The target was thioredoxin: MSEIILTEDNFDNEVLQSDVPVLVDFWAPWCGPCRVQGPIIEELAKDMAGKPAKIGKLNVDEHNAISTKYDILSIPTLGIFKGGQMVEQFVGVQAKDKLQAALEKHA

The starting binder was a nanobody: EVQLVESGGGLVQAGGSLRLSCAASGSTLSKGSNRWYRQAPGKQRELVASISSSGRTYYVDSVKGRFTISRDNAENTLYLQMNSLKPEDTAVYYCWDLSASYWGLGYWGQGTQVTVSS

Predicted structure:
């Protein structure tokens, strides 16, 4: 499984209407800690292959309406979405096992 | 060190206009996301408007059509043009910037008071 590239156009369909929990990595290319988080998310996506979860990334520079709507005040921020709502939020770089446990909790 | 300094607040009669400024140093506003928030006495701080690095804007419904967010990249300054002001617009207004620096941190200004009398 690879990460979904999320945009203002697909966020509703891919995230809000999802039947499984969705991890969203709010990031930007200029952000150093986001570059540390990226490989962790990529590895998590491989580990979650075939499991009831989705993983996506949203560039906050390009898709400001989404990051503004969810009041993202710093990056990276990891949000877990389920049932059309953000159900958990983690600010800063997060370990793979913590994010995996959070996804499984909401499965 | 990122510093955001708001100015342009004051006392104005209902129906009047004000232009708020937020001068930034230590960050380049055009490289990140910038927002105006406001906080009335006894209330939580709320979003007013935002502008993206590419200039896309968003407004909350209560100010849409009356307020305009803009940015002067040469002066590194964020603006909020407020027209048709109402007493319910009375608040301390804060600018906010997601600094396009290595660390990915959002920064707040100290605020400027806007008071709209009837």
């Amino acid at each position: 499984m690879s990460e979904i590239i999320l945009t203002e156009d697909n966020f509703d369909n891919e995230v809000l209407q999802s039947d499984v929990p969705v991890l969203v990595d709010f990031w930007a290319p200029w952000c150093g800690p986001c570059r540390v988080q990226g490989p962790i998310i990529e590895e998590l996506a491989k580990d979650m292959a075939g499991k009831p979860a989705k993983i996506g990334k949203l560039n906050v520079d390009e898709h400001n309406a989404i990051s503004t709507k969810y009041d993202i005040l710093s990056i990276p921020t990891l949000g877990i979405f389920k049932g059309g709502q953000m159900v958990e939020q983690f600010v800063g770089v997060q370990a793979k096992d913590k994010l995996q446990a959070a996804l499984e909790k909401h499965a | 060190e990122v510093q955001l300094v708001e100015s342009g607040g004051g006392l104005v009669q209902a129906g009047g206009s004000l232009r708020l400024s937020c001068a930034a140093s230590g960050s380049t506003l055009s490289k990140g996301s910038n927002r105006w928030y406001r906080q009335a006495p006894g209330k939580q701080r709320e979003l007013v408007a935002s502008i993206s690095s590419s200039g896309r804007t968003y407004y909350v419904d209560s100010v849409k059509g009356r307020f305009t967010i803009s940015r002067d990249n040469a002066e590194n300054t964020l603006y909020l043009q407020m027209n048709s002001l109402k007493p319910e617009d009375t608040a301390v207004y804060y600018c906010w910037d997601l600094s396009a620096s290595y660390w990915g941190l959002g920064y707040w200004g100290q605020g400027t008071q806007v008071t709209v009398s009837s």

Both chains are numbered sequentially, without an antibody numbering scheme. All structures and binding changes here were computed, not observed in experiments.

The site combined a helical stretch of thioredoxin, including Asn64 and Thr68, with loops around Trp30 and from Asp71 to Ile75. The nanobody's CDR1 and CDR2 met the helix, and its Arg35 formed a salt bridge with target Asp71. CDR3 made backbone hydrogen bonds to target Gly32, Leu73 and Ile75, and laid side chains against Trp30 and Leu73.

## Round 1: S99I and Y102R

With these CDR3 mutations, the nanobody was predicted to bind more weakly. Arg102 kept the backbone hydrogen bond to target Gly32 but lost the tyrosine's packing on Gly32 and Pro33. Position 99 still only grazed target Trp30, while binder Leu98 slipped off target Ile75. Neither mutation could be blamed individually.

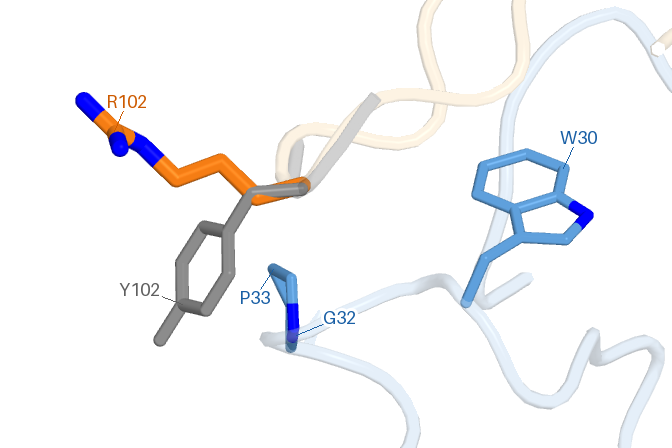
Y102R near Trp30, Gly32 and Pro33, with the old side chain gray, the new one orange and target residues blue. Throughout, dashed lines are the polar contacts of just the one model drawn; only those that persist from model to model count as bonds in the text.

## Round 2: K31F

K31F in CDR1 left predicted binding about the same, and was not kept. Lysine had only brushed target Trp30 and Asp61, and phenylalanine only brushed Trp30, suggesting a peripheral position. Binder Arg35 gained a hydrogen bond to the backbone of target Ser67, without evident benefit.

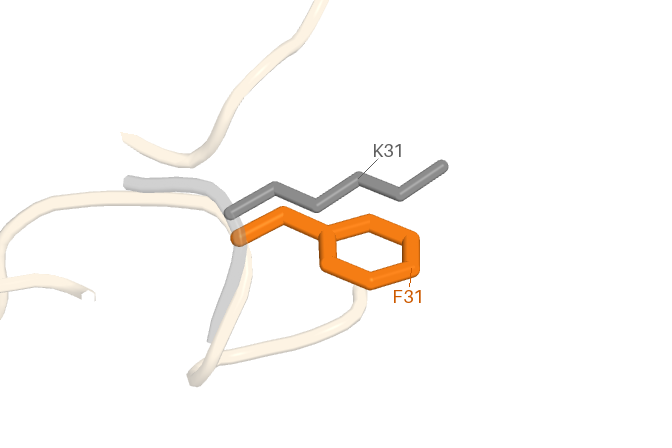
K31F, with no target residue close enough to draw.

## Round 3: L98D and G104L

This CDR3 pair was expected to make a far weaker binder, and the variant could not be placed reliably. Leu98 had rested against target Trp30 and Ile75, nonpolar surroundings ill suited to aspartate. Gly104 had hydrogen-bonded to Ile75 backbone to backbone, perhaps leaving no room for leucine. Either change could have been responsible.

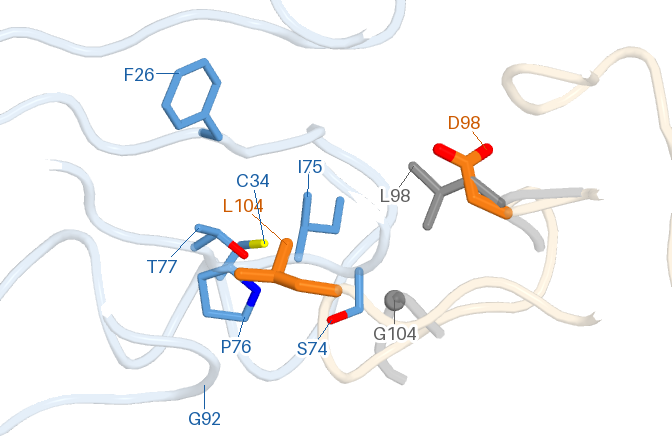
L98D and G104L laid onto the earlier pose, near target Ser74, Ile75 and Pro76.

## Round 4: R56S

The CDR2 mutation R56S was superior by the score and entered the parent sequence. Arginine's salt bridge to target Glu8 disappeared, serine only skimmed target Asn64, and binder Leu98 lost its packing on target Ile75. These contacts did not explain the gain, although an exposed salt bridge can be worth little.

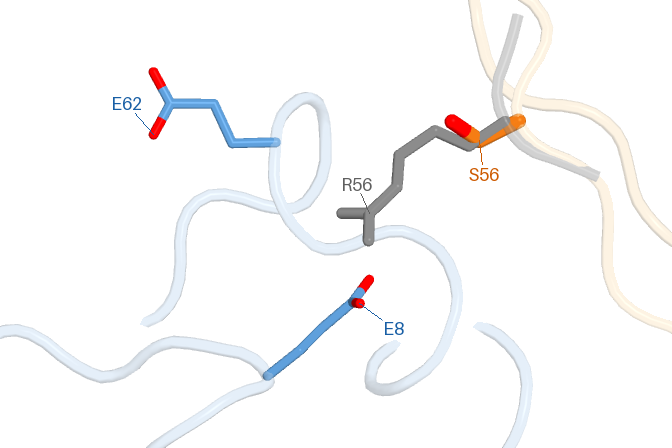
R56S with target Glu8 and Glu62.

## Round 5: S33T and Y102P

Together, S33T and Y102P were inferior by the score. In CDR1, Ser33 had hydrogen-bonded to target Asn64, whereas threonine, despite its hydroxyl, made only glancing contact with Val60 and Asn64. Pro102 retained the backbone bond to target Gly32 but lost the packing on Gly32 and Pro33. Both losses may have mattered.

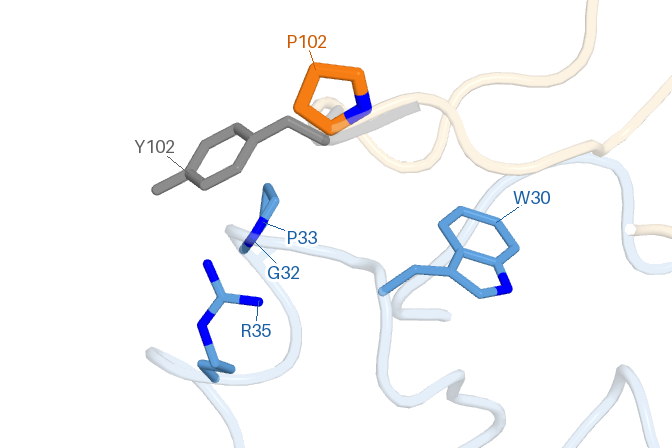
Y102P near target Trp30, Gly32, Pro33 and Arg35.

## Round 6: Y102F and G104R

The variant carrying Y102F and G104R was predicted to bind far more weakly. Phe102 had no stable target contact, and the backbone of residue 104 bonded to target Ser74 instead of Ile75. Binder Ser53 gained hydrogen bonds to target Asp61, but binder Ser33 and Arg35 lost contacts with Asn64 and Thr68, respectively. The whole pose seemed to have shifted, plausibly to accommodate arginine, though that mutation was not isolated.

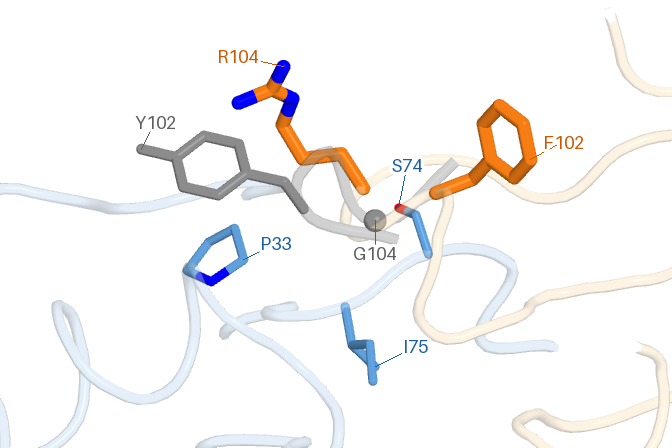
G104R and Y102F near target Pro33, Ser74 and Ile75, with the old binder laid onto the new pose.

## Round 7: S52A and S101N

S52A in CDR2 and S101N in CDR3 gave what was expected to be a stronger binder, and both joined the parent sequence. Alanine sat against target Asn64 just as serine had, and residue 101 remained at the fringe of target Trp30 and Cys31. The contacts revealed neither the cause nor which mutation helped.

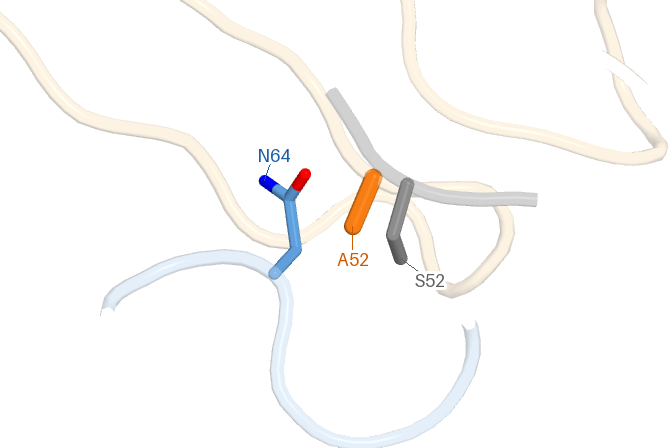
S52A beside target Asn64.

## Round 8: S99I

On its own, S99I was inferior by the score. Both serine and isoleucine only grazed target Trp30, so the added hydrophobic bulk bought no packing. A beta-branched side chain may have suited the CDR3 conformation less well.

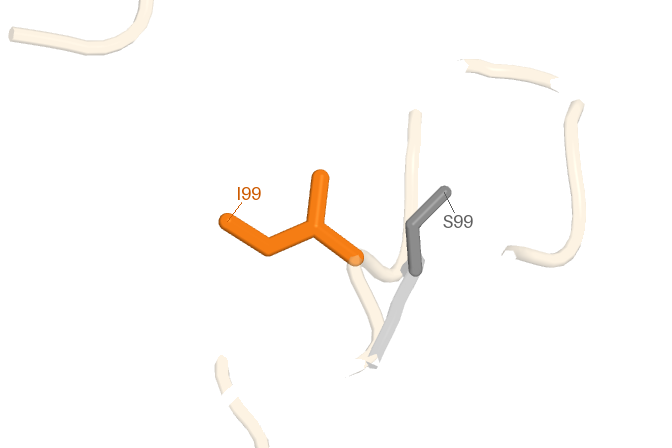
S99I, with no target residue within drawing range.

## Round 9: Y58E

Tighter binding was predicted for Y58E in CDR2, and it was carried into the parent sequence. Tyrosine had leaned on target Thr68, while glutamate lay against Ala65 in the same helix. No salt bridge appeared, so the flexible side chain may simply have fitted better there.

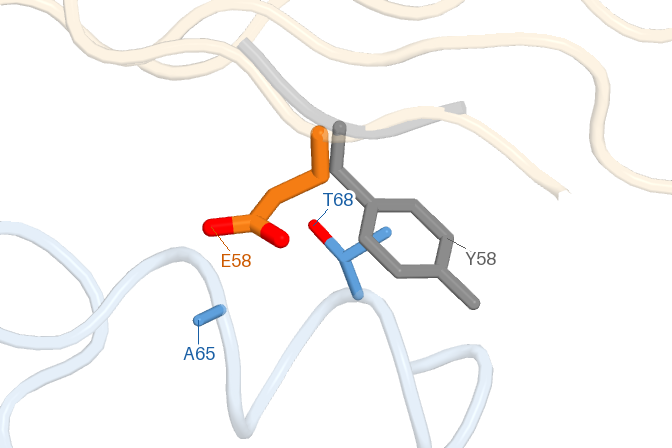
Y58E with target Ala65 and Thr68.

## Round 10: I51Y

The I51Y variant was expected to be a weaker binder. This CDR2 residue went from brushing target Asn64 to having no lasting contact, and neighboring Ser50 lost its hydrogen bonds to target Asn64 and Thr68. New bonds, from binder Arg35 to Thr68 and binder Ser53 to the target Asp61 backbone, apparently did not compensate. The ring may have displaced CDR2.

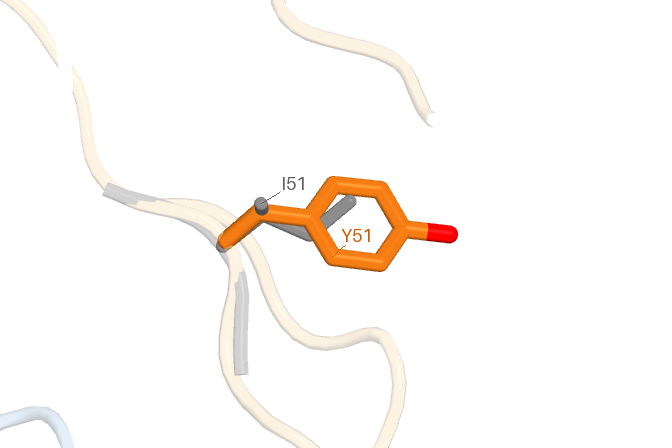
I51Y, with no target residue near enough to show.

## Round 11: R35P and S99D

These mutations were far inferior by the score, with no dependable pose. Binder Arg35 had lain against target Thr68, paired with Asp71 and hydrogen-bonded to the Ile72 backbone. Proline could supply neither polar interaction and might distort the strand. That seemed the likelier cause, but a contribution from Asp99 could not be excluded.

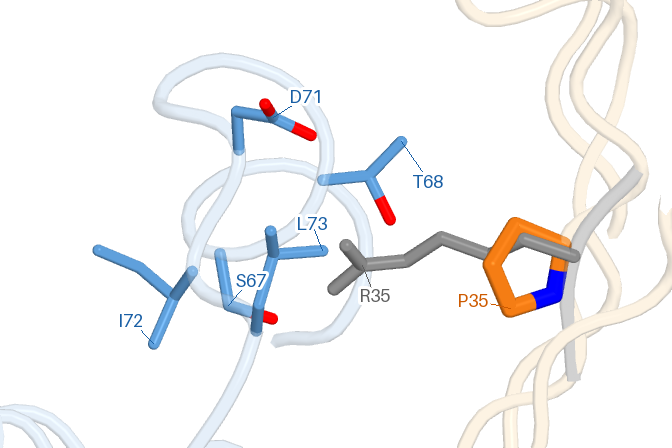
R35P laid onto the earlier pose, near target Thr68, Asp71 and Ile72.

## Round 12: S99T

S99T was predicted to bind more weakly. Threonine, like serine, scarcely reached target Trp30, but binder Leu98 lost the packing on target Ile75 that the parent sequence had by then regained. As with isoleucine, beta-branching may have disturbed the loop.

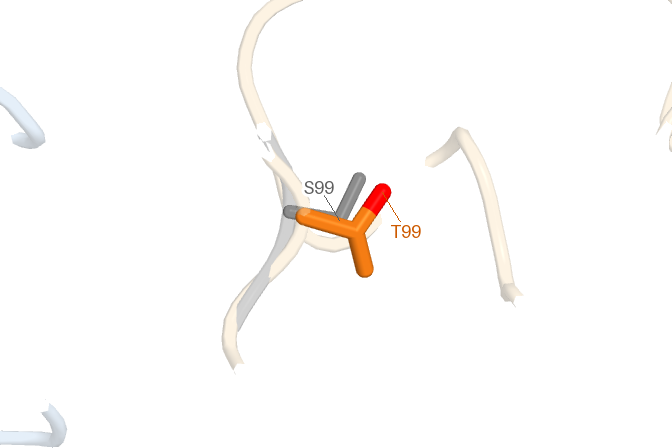
S99T, with no target residue close enough to appear.

## Round 13: Y102L

By the score, Y102L was inferior to the parent sequence. Leucine preserved the backbone bond to target Gly32 but no longer packed against it. A flat ring probably covers an exposed glycine better than a branched aliphatic side chain does.

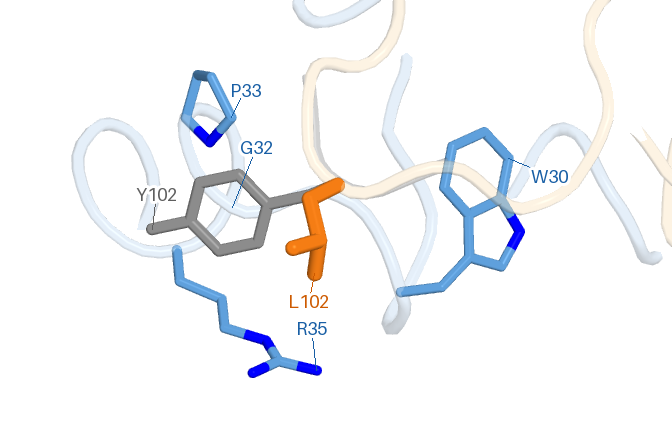
Y102L near target Trp30, Gly32, Pro33 and Arg35.

## Round 14: S33L and L105F

A far weaker binder was expected from S33L with L105F. Leu33 exchanged the hydrogen bond to target Asn64 for packing on Val60 and Asn64, and binder Arg35 came off target Thr68. In CDR3, residue 105 had skimmed target Ser74 and now also skimmed Leu73. The mutations' shares in the loss could not be separated.

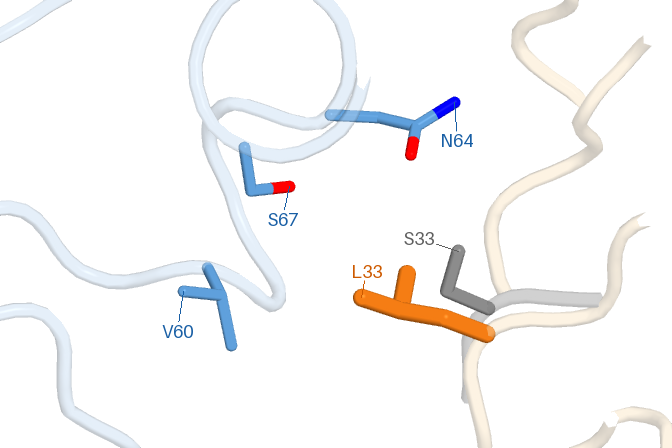
S33L with target Val60, Asn64 and Ser67.

## Round 15: S50K

S50K in CDR2 was predicted to bind far more weakly. Lysine kept a hydrogen bond to target Asn64 and packed on Asn64 and Thr68, but serine's bond to Thr68 was gone, as was binder Glu58's packing on target Ala65. The long, charged side chain probably crowded the helix.

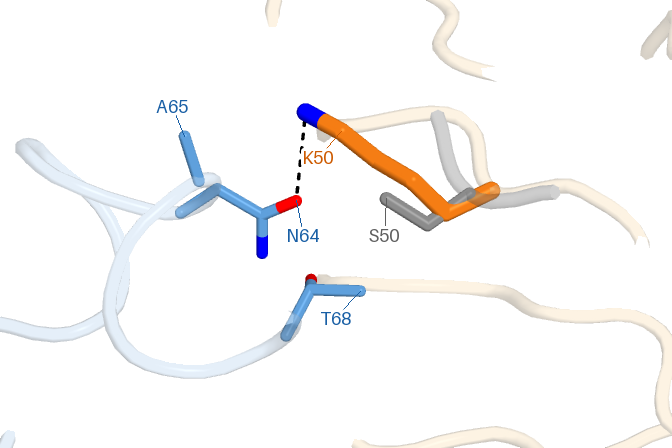
S50K with target Asn64, Ala65 and Thr68.

## Round 16: S33M

The single mutation S33M was inferior by the score. Methionine settled against target Val60 and Asn64 but gave up the hydrogen bond to Asn64. Threonine and leucine had lost it too, suggesting that this bond was worth more than extra packing.

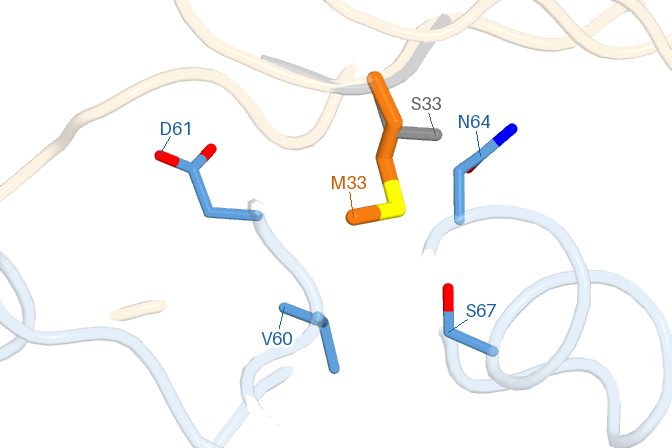
S33M with target Val60, Asp61, Asn64 and Ser67.

## What thioredoxin wants from a binder

The best design came from round 9 and carried S52A, R56S, Y58E and S101N: EVQLVESGGGLVQAGGSLRLSCAASGSTLSKGSNRWYRQAPGKQRELVASIASSGSTEYVDSVKGRFTISRDNAENTLYLQMNSLKPEDTAVYYCWDLSANYWGLGYWGQGTQVTVSS

It was predicted to bind far more tightly than the starting nanobody, with a confidently modelled interface.

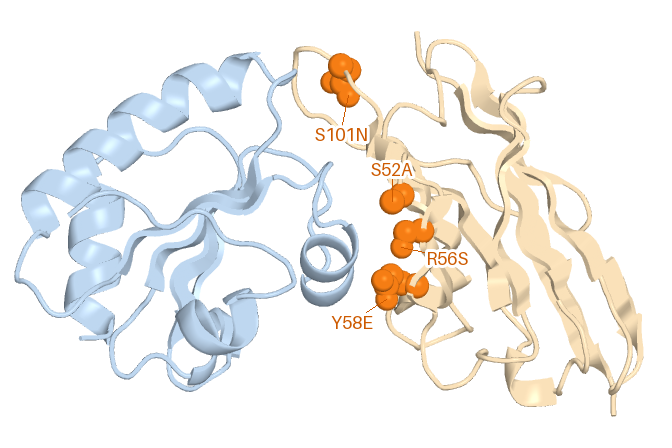
The final complex, with thioredoxin pale blue, the nanobody pale orange and side chains differing from the start as orange spheres.

Against the target helix, the predictions favored small hydroxyl side chains: binder Ser33 for Asn64, and Ser50 for both Asn64 and Thr68. Nearby, they preferred serine at binder position 56 and glutamate at 58, and accepted alanine at 52. Target Asp71 was met by binder Arg35 and Tyr37, a charged and a polar partner that the best design retained.

Along the target loops, the favored design kept backbone hydrogen bonds from binder Tyr102, Gly104 and Gly106 to Gly32, Ile75 and Leu73, respectively. Around these, binder Leu98 and Ala100 covered target Trp30, Trp103 covered Pro33, and Trp96 and Trp108 covered Leu73, although most were never varied.

The predictions argued against bulk at binder positions 33, 50 and 51, beta-branching at 99, and replacing Tyr102. Changes to Arg35, Leu98 and Gly104 also looked risky, though these were tested only in pairs.